Mutating a nanobody against a DUF3781 domain-containing protein

The target is a DUF3781 domain-containing protein from Cytophagales: MKTIEIIQKEQIRDLKFCKKEVLSDEMAIRRRNFDLMRAQALGNLLKSKVNITFETADEKAYQVNTTVWAVGTEFICLKSDIHIPINSIREVD

The starting nanobody, numbered sequentially along its chain, is: QVQLVESGGSLVQPGGSLRLSCAASGRTIFTFTMGWFRQAPGKEREFVAAILLFEGTTNYADSAKGRFTLSRDNTKNTVYLQMNSLKPDDTAVYYCAAGSPLTPSRRAEDYDYWGQGTQVTVSS

A model of the two together, with the target as the first chain:
Amino acid sequence: MKTIEIIQKEQIRDLKFCKKEVLSDEMAIRRRNFDLMRAQALGNLLKSKVNITFETADEKAYQVNTTVWAVGTEFICLKSDIHIPINSIREVD
Amino acid sequence: QVQLVESGGSLVQPGGSLRLSCAASGRTIFTFTMGWFRQAPGKEREFVAAILLFEGTTNYADSAKGRFTLSRDNTKNTVYLQMNSLKPDDTAVYYCAAGSPLTPSRRAEDYDYWGQGTQVTVSS
């Protein structure tokens, strides 16, 4: 079981990502896409924060509690022009 | 691109039952809602039912409530419309629709993909 380190969104700028898709199951990928779109809607309408759990290139796991500002094709955008690759995201809660 | 294939349309007597199926295939990673619309000759297409696939929340047209049940099997990317107590007014081509709305939308424009339709005829 990986230890998840809780960080602030500003610390994400210092992390290294790779192009590896961290989910192997197509249903899990589809669920992630749904959760991200819902998080964007909640953030835009209510300023609500969500927990985003993601992996970096060294396979460490991190969690951030923040508002999802936008969901693009390859990246999500958080407040303060911070980006996380969608393929690095394990869970959105 | 998503392909939708309907099946189960038939000729039935009033009061009878039918089960329609719709299977989705292709790039379904942005498909979150599936639903059914119908169109009788000379009429506009109308909403029948929709389901939000990950939550199971449903929305039914008034004409369908109490008689039709929409269910899903996410492992097969398939939705089912069980139609009971069928009436002649239910005669129509039934179209499956799929899209990315985050609610079980009644609006046809919220659906990006459509099947070719399956004919349901009640005692013609």

All structures here are computed rather than measured, as is every verdict on whether a mutation strengthens, weakens or maintains binding.

1. Ile29Tyr + Glu55Gly gives far lower predicted affinity than the starting design, which remains the parent. In that design, Ile29 in CDR1 rests against the target's own Ile29, while Glu55 in CDR2 touches target Phe34 and forms a salt bridge with Arg38. Glycine can supply neither CDR2 contact, but the variant has no reliable pose to show which mutation matters.

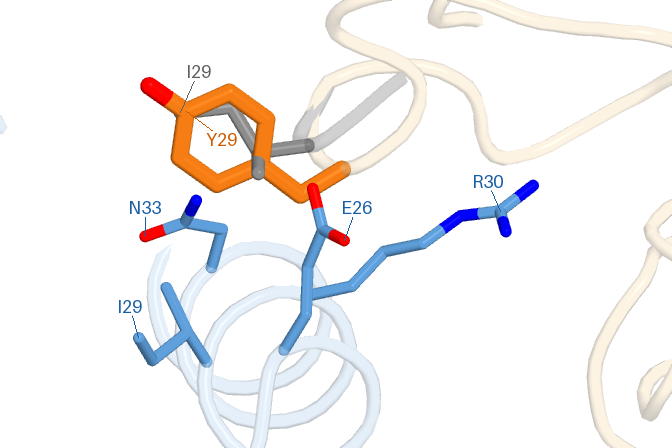
Ile29Tyr beside target Glu26, Ile29, Arg30 and Asn33, with the old side chain gray, the new one orange and target residues blue. Here and below, any dashes link polar atoms that lie close in one sampled model; some don't hold up in repeat predictions, and the text doesn't count them.

2. With Leu53Ser + Phe54Tyr, both in CDR2, predicted affinity is much lower, and the parent stays. Leu53 only grazes target Arg30, whereas Phe54 nestles among target Met27, Arg30, Arg31 and Phe34. No dependable complex emerges; tyrosine's hydroxyl may be hard to accommodate in these close quarters.

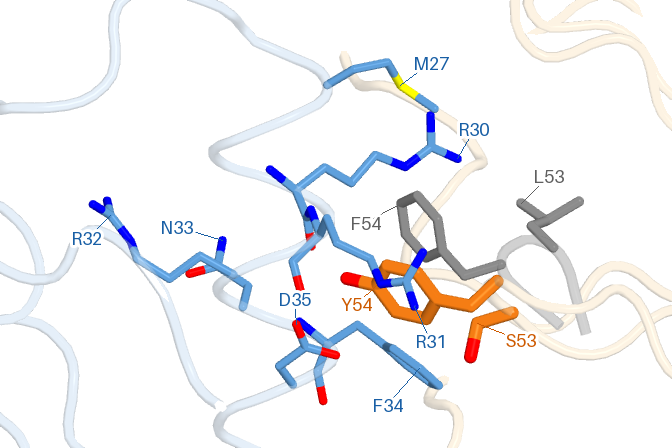
Leu53Ser and Phe54Tyr near target Met27, Arg30, Arg31 and Phe34.

3. Ile29Gln + Glu55Val is dropped, its predicted affinity far lower. Glutamine makes a hydrophobic CDR1 contact polar, and valine removes the charge that pairs with target Arg38. Either could contribute, since the binding mode is unresolved.

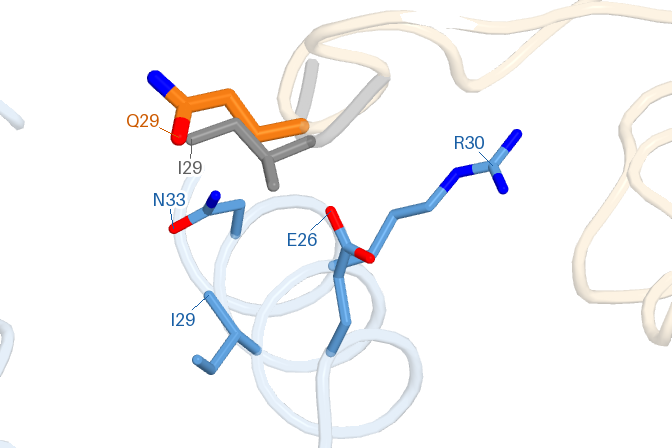
Ile29Gln with target Glu26, Ile29, Arg30 and Asn33.

4. Predicted affinity is also much lower for Ile29Leu + Leu52Met, which is set aside. Both mutations preserve hydrophobicity, at contacts with target Ile29 and Phe34 respectively. Side-chain shape may matter, but without a trustworthy pose the loss goes unexplained.

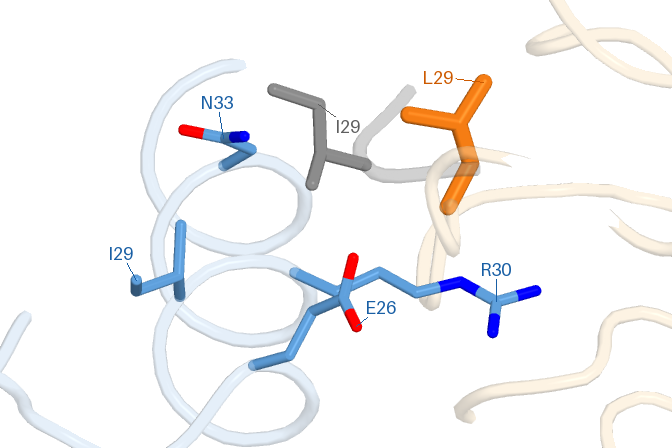
Ile29Leu beside target Ile29, Arg30 and Asn33.

5. Phe32Leu + Glu55Val yields far lower predicted affinity and is discarded. The parent's Phe32, in CDR1, lies across target Asn33, Phe34 and Met37. Leucine would probably cover less of this helical surface, while valine again forfeits the salt bridge. The variant's placement is uncertain.

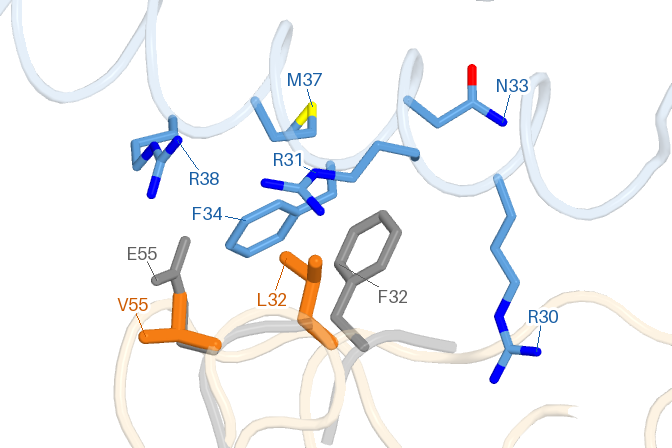
Phe32Leu and Glu55Val near target Asn33, Phe34, Met37 and Arg38.

6. For Glu55Tyr + Leu102Phe, predicted affinity is much lower, leaving the parent unchanged. Leu102 in CDR3 sits against target Phe34 and Met37, and Glu55 also borders Phe34. Two added rings might crowd that residue, although no credible pose is available to check.

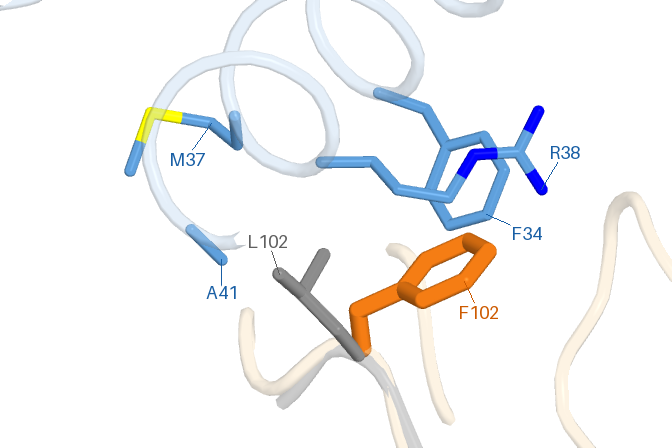
Leu102Phe facing target Phe34, Met37 and Arg38.

7. Thr28Ile + Leu53Thr has far lower predicted affinity and is not kept. Thr28 in CDR1 leans on target Arg30 and makes a backbone hydrogen bond with it, while Leu53 scarcely reaches it. The variant cannot be placed reliably; a larger, nonpolar residue 28 may suit this charged neighborhood poorly.

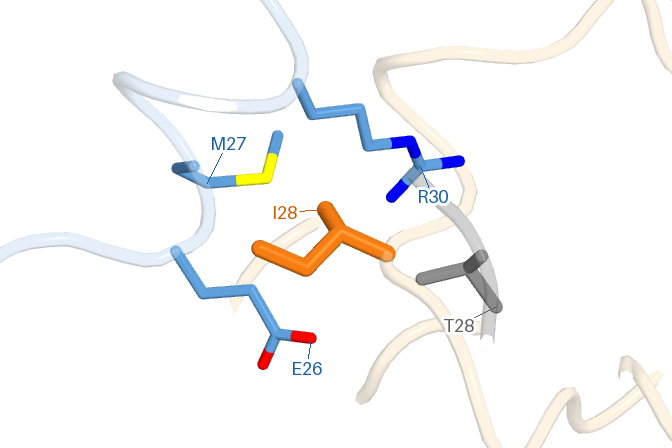
Thr28Ile near target Glu26, Met27 and Arg30.

8. With Ile29Ser + Phe30Trp, predicted affinity is higher, and this variant becomes the parent. Serine gives up the packing against target Ile29 but retains the backbone hydrogen bond to Asn33. Where Phe30 met only target Asn33, tryptophan also reaches Met37, Val71 and Ile86. Covering that hydrophobic patch with a larger ring plausibly explains the gain, though the two mutations are not tested separately.

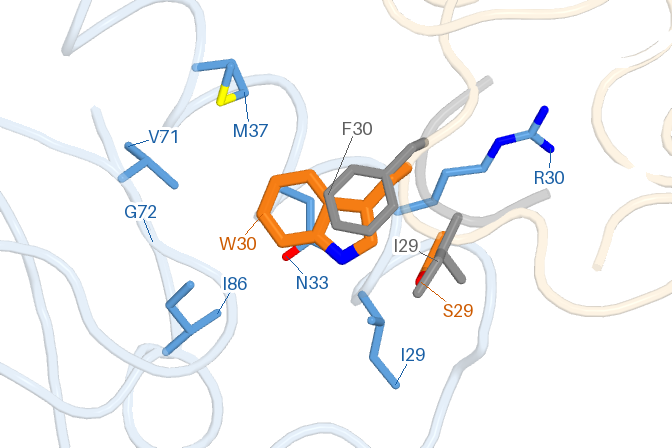
Ile29Ser and Phe30Trp with target Ile29, Asn33, Met37, Val71 and Ile86.

9. Thr31Tyr + Leu102Met shows much lower predicted affinity than the new parent and is dropped. A bulky tyrosine could disturb the backbone hydrogen bond between CDR1 residue 31 and target Arg30. Flexible methionine might also fit target Phe34 and Met37 less snugly than leucine, but the pose is too uncertain to tell.

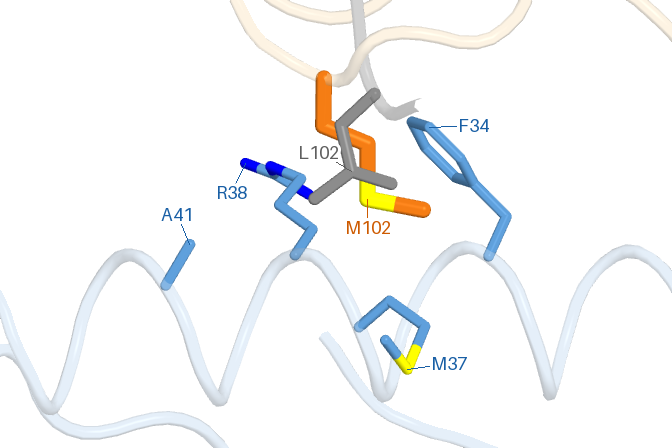
Leu102Met near target Phe34, Met37 and Arg38.

10. Predicted affinity is far lower with Phe32Tyr + Phe54Tyr, so the parent stands. Both original rings press against target Phe34, and each gains a hydroxyl. Burying a hydroxyl without a hydrogen-bond partner is costly, a possible explanation given that no convincing complex forms.

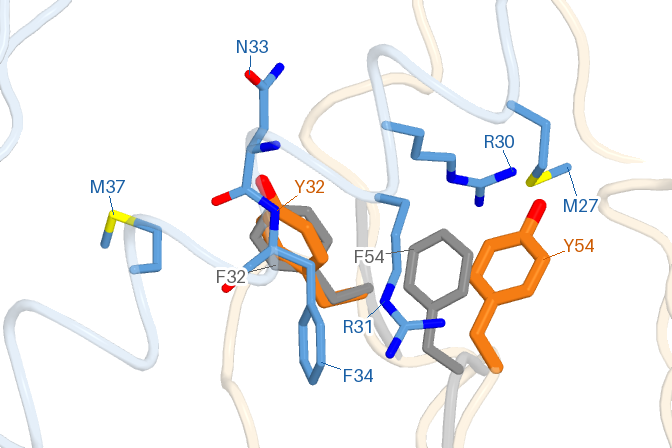
Phe32Tyr and Phe54Tyr among target Arg30, Arg31, Asn33, Phe34 and Met37.

11. Thr28Trp + Glu55Ile is passed over, with much lower predicted affinity and no clear pose. In this parent, Thr28 hydrogen-bonds to target Glu26 in addition to its backbone bond with Arg30. The mutations remove both its hydroxyl and the charge facing target Arg38, so lost polar pairing may be involved.

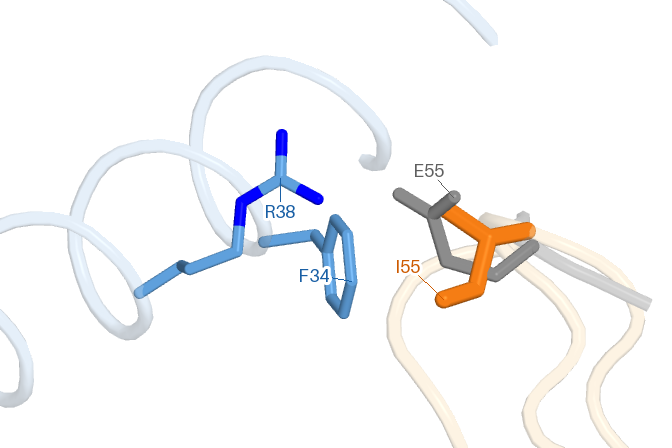
Glu55Ile beside target Phe34 and Arg38.

12. For Ser29Ala + Phe32Tyr, predicted affinity is far lower, and neither mutation is retained. Alanine could in principle preserve residue 29's backbone bond to target Asn33. Suspicion therefore leans toward the hydroxyl added near target Phe34 and Met37, though no firm pose supports this.

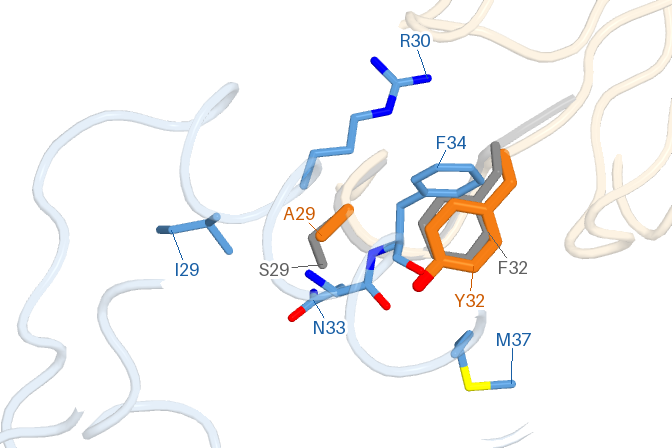
Ser29Ala and Phe32Tyr near target Ile29, Asn33, Phe34 and Met37.

13. Phe54Tyr + Leu102Ala gives much lower predicted affinity, and the parent carries on. Alanine is probably too short to replace leucine against target Phe34 and Met37, and tyrosine again adds polarity beside target Arg30 and Arg31. How the variant would dock is unclear.

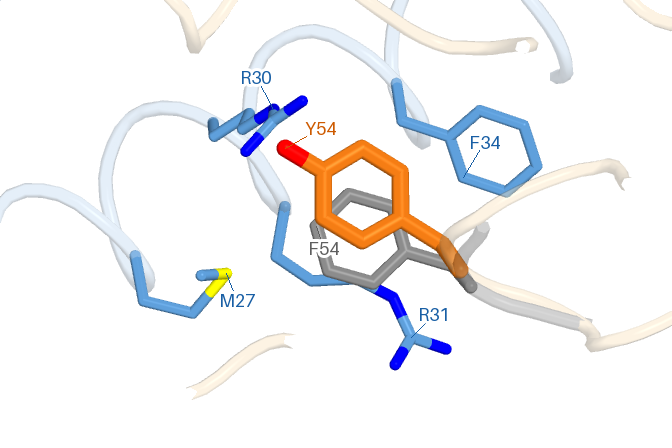
Phe54Tyr with target Met27, Arg30, Arg31 and Phe34.

14. Predicted affinity is higher with Thr31Val + Asp112Gln, which takes over as parent. Valine, similar to threonine in shape but nonpolar, only brushes target Arg30, and residue 31's backbone bond is lost. However, the binder's Thr28 gains a hydrogen bond to Arg30 and its Phe32 now packs against it, suggesting that CDR1 settles differently. Residue 112 in CDR3 has no lasting target contact before or after, but an indirect contribution cannot be excluded.

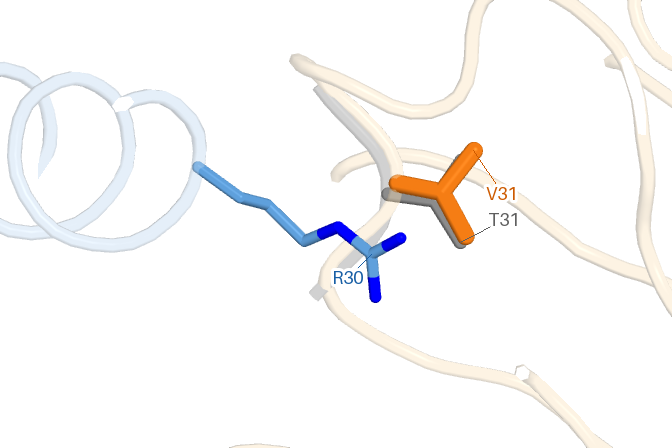
Thr31Val beside target Arg30.

15. Leu52Phe + Phe54Tyr has far lower predicted affinity and is discarded. Both CDR2 residues touch target Phe34 in the parent, so enlarging them together may cause crowding, though the pose is unreliable. Tyr54 has now fared badly alongside four different mutations, which implicates it without isolating it.

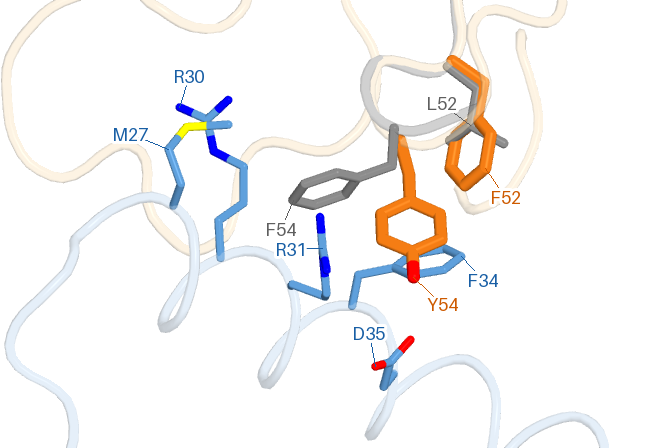
Leu52Phe and Phe54Tyr near target Arg30, Arg31 and Phe34.

16. With Trp30Phe + Phe54Ala, predicted affinity is much lower, and the parent is kept. The mutations shrink two broad contacts, one reaching target Val71 and Ile86 and the other spanning Met27 to Phe34. Too little packing may remain, consistent with the absence of a well-defined complex.

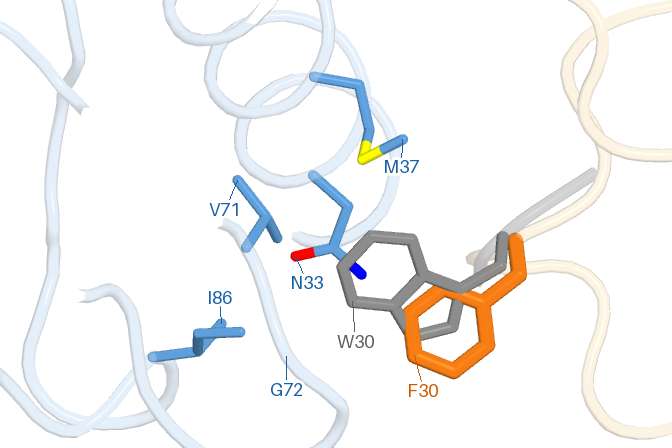
Trp30Phe facing target Asn33, Met37, Val71 and Ile86.

17. Phe54Trp + Glu55Asp is not adopted, as predicted affinity is far lower. Despite its size, tryptophan touches only target Arg31 and Phe34, losing Met27 and Arg30, which suggests a poor fit. The shorter aspartate makes no steady contact where glutamate paired with target Arg38. The binder's Val31 gains a backbone bond to Arg30, evidently not enough to compensate.

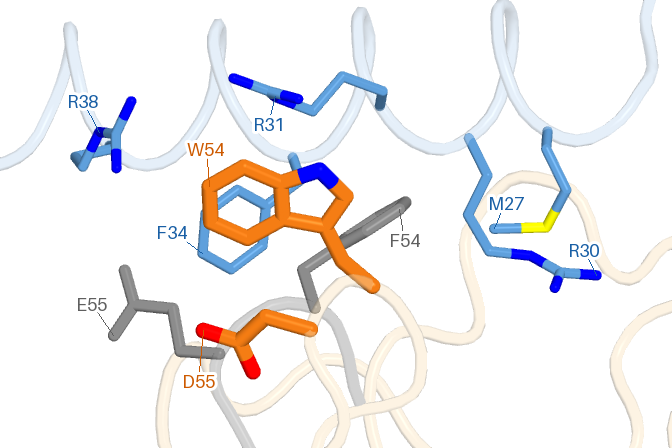
Phe54Trp and Glu55Asp with target Met27, Arg30, Arg31, Phe34 and Arg38.

18. Trp30Phe + Val31Thr restores two starting residues and gives much lower predicted affinity, so the parent holds. Phenylalanine keeps target Asn33 and Met37 but falls short of Val71 and Ile86, while residue 31 still only skims Arg30. The binder also loses Thr28's bond to Glu26 and Phe32's packing on Arg30. Because Thr31 was tolerated alongside Trp30 in variant 8, the smaller ring is the likelier cause.

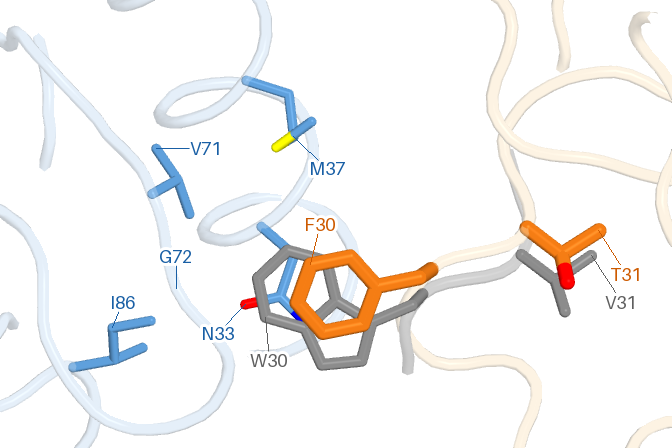
Trp30Phe and Val31Thr, with target Asn33, Met37, Val71 and Ile86.

19. For Phe54Leu + Asp110Glu, predicted affinity is higher, and both mutations are carried forward. Leucine keeps contact with target Arg30, Arg31 and Phe34 but leaves Met27, which the binder's framework Asn74 now touches. Val31 gains a backbone bond to Arg30, while Glu55 loses its salt bridge to Arg38, so that pairing appears dispensable here. A compact residue 54 may let the loops seat better, although the effect of CDR3 residue 110, which has no steady target contact in either form, cannot be separated out.

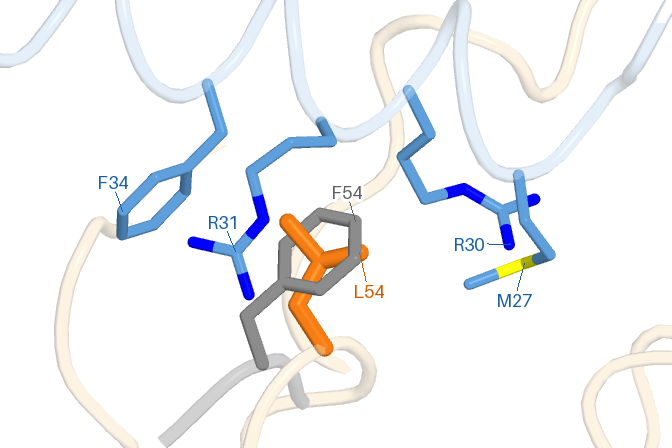
Phe54Leu among target Met27, Arg30, Arg31 and Phe34.

Variant 19 is the best design overall, with a confidently modelled interface and far higher predicted affinity than the start. It carries Ile29Ser + Phe30Trp + Thr31Val + Phe54Leu + Asp110Glu + Asp112Gln: QVQLVESGGSLVQPGGSLRLSCAASGRTSWVFTMGWFRQAPGKEREFVAAILLLEGTTNYADSAKGRFTLSRDNTKNTVYLQMNSLKPDDTAVYYCAAGSPLTPSRRAEEYQYWGQGTQVTVSS

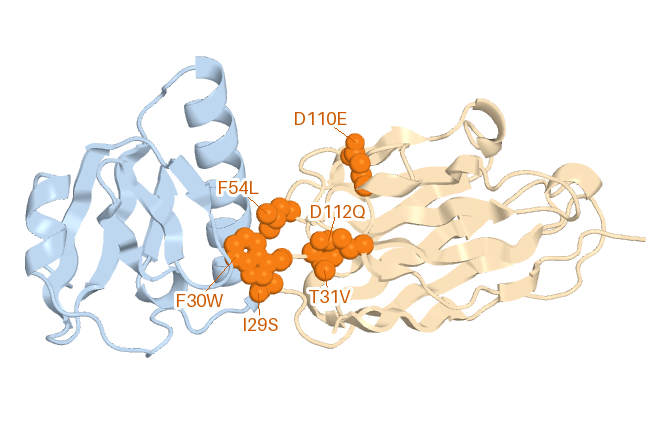
The final complex, with the target pale blue, the binder pale orange and side chains that differ from the start shown as orange spheres.

The predictions favor a binder that covers the target's helical face around Phe34 and Met37 with well-fitted hydrophobic side chains. Trp30 extends that coverage to target Val71 and Ile86, and Phe32 spans target Arg30, Asn33, Phe34 and Met37. Leucines at binder positions 52, 54 and 102 surround Phe34, with Leu54 also resting on target Arg30 and Arg31, and Leu102 on Met37 and Arg38.

At the polar edge, the models favor small residues and hydrogen bonds. The binder's Thr28 and framework Asn77 each bond to target Glu26 and Arg30, while Ser29 and Val31 make backbone bonds to target Asn33 and Arg30 respectively. The salt bridge to Arg38 appears optional.

The predictions argue against shrinking binder Trp30, putting tyrosine at 32 or 54, or replacing Leu52 or Leu102. They also disfavor large hydrophobic residues at 28 and bulky rings at 31 or 54. Since every variant pairs two mutations, these preferences are inferences from recurring patterns and modelled contacts.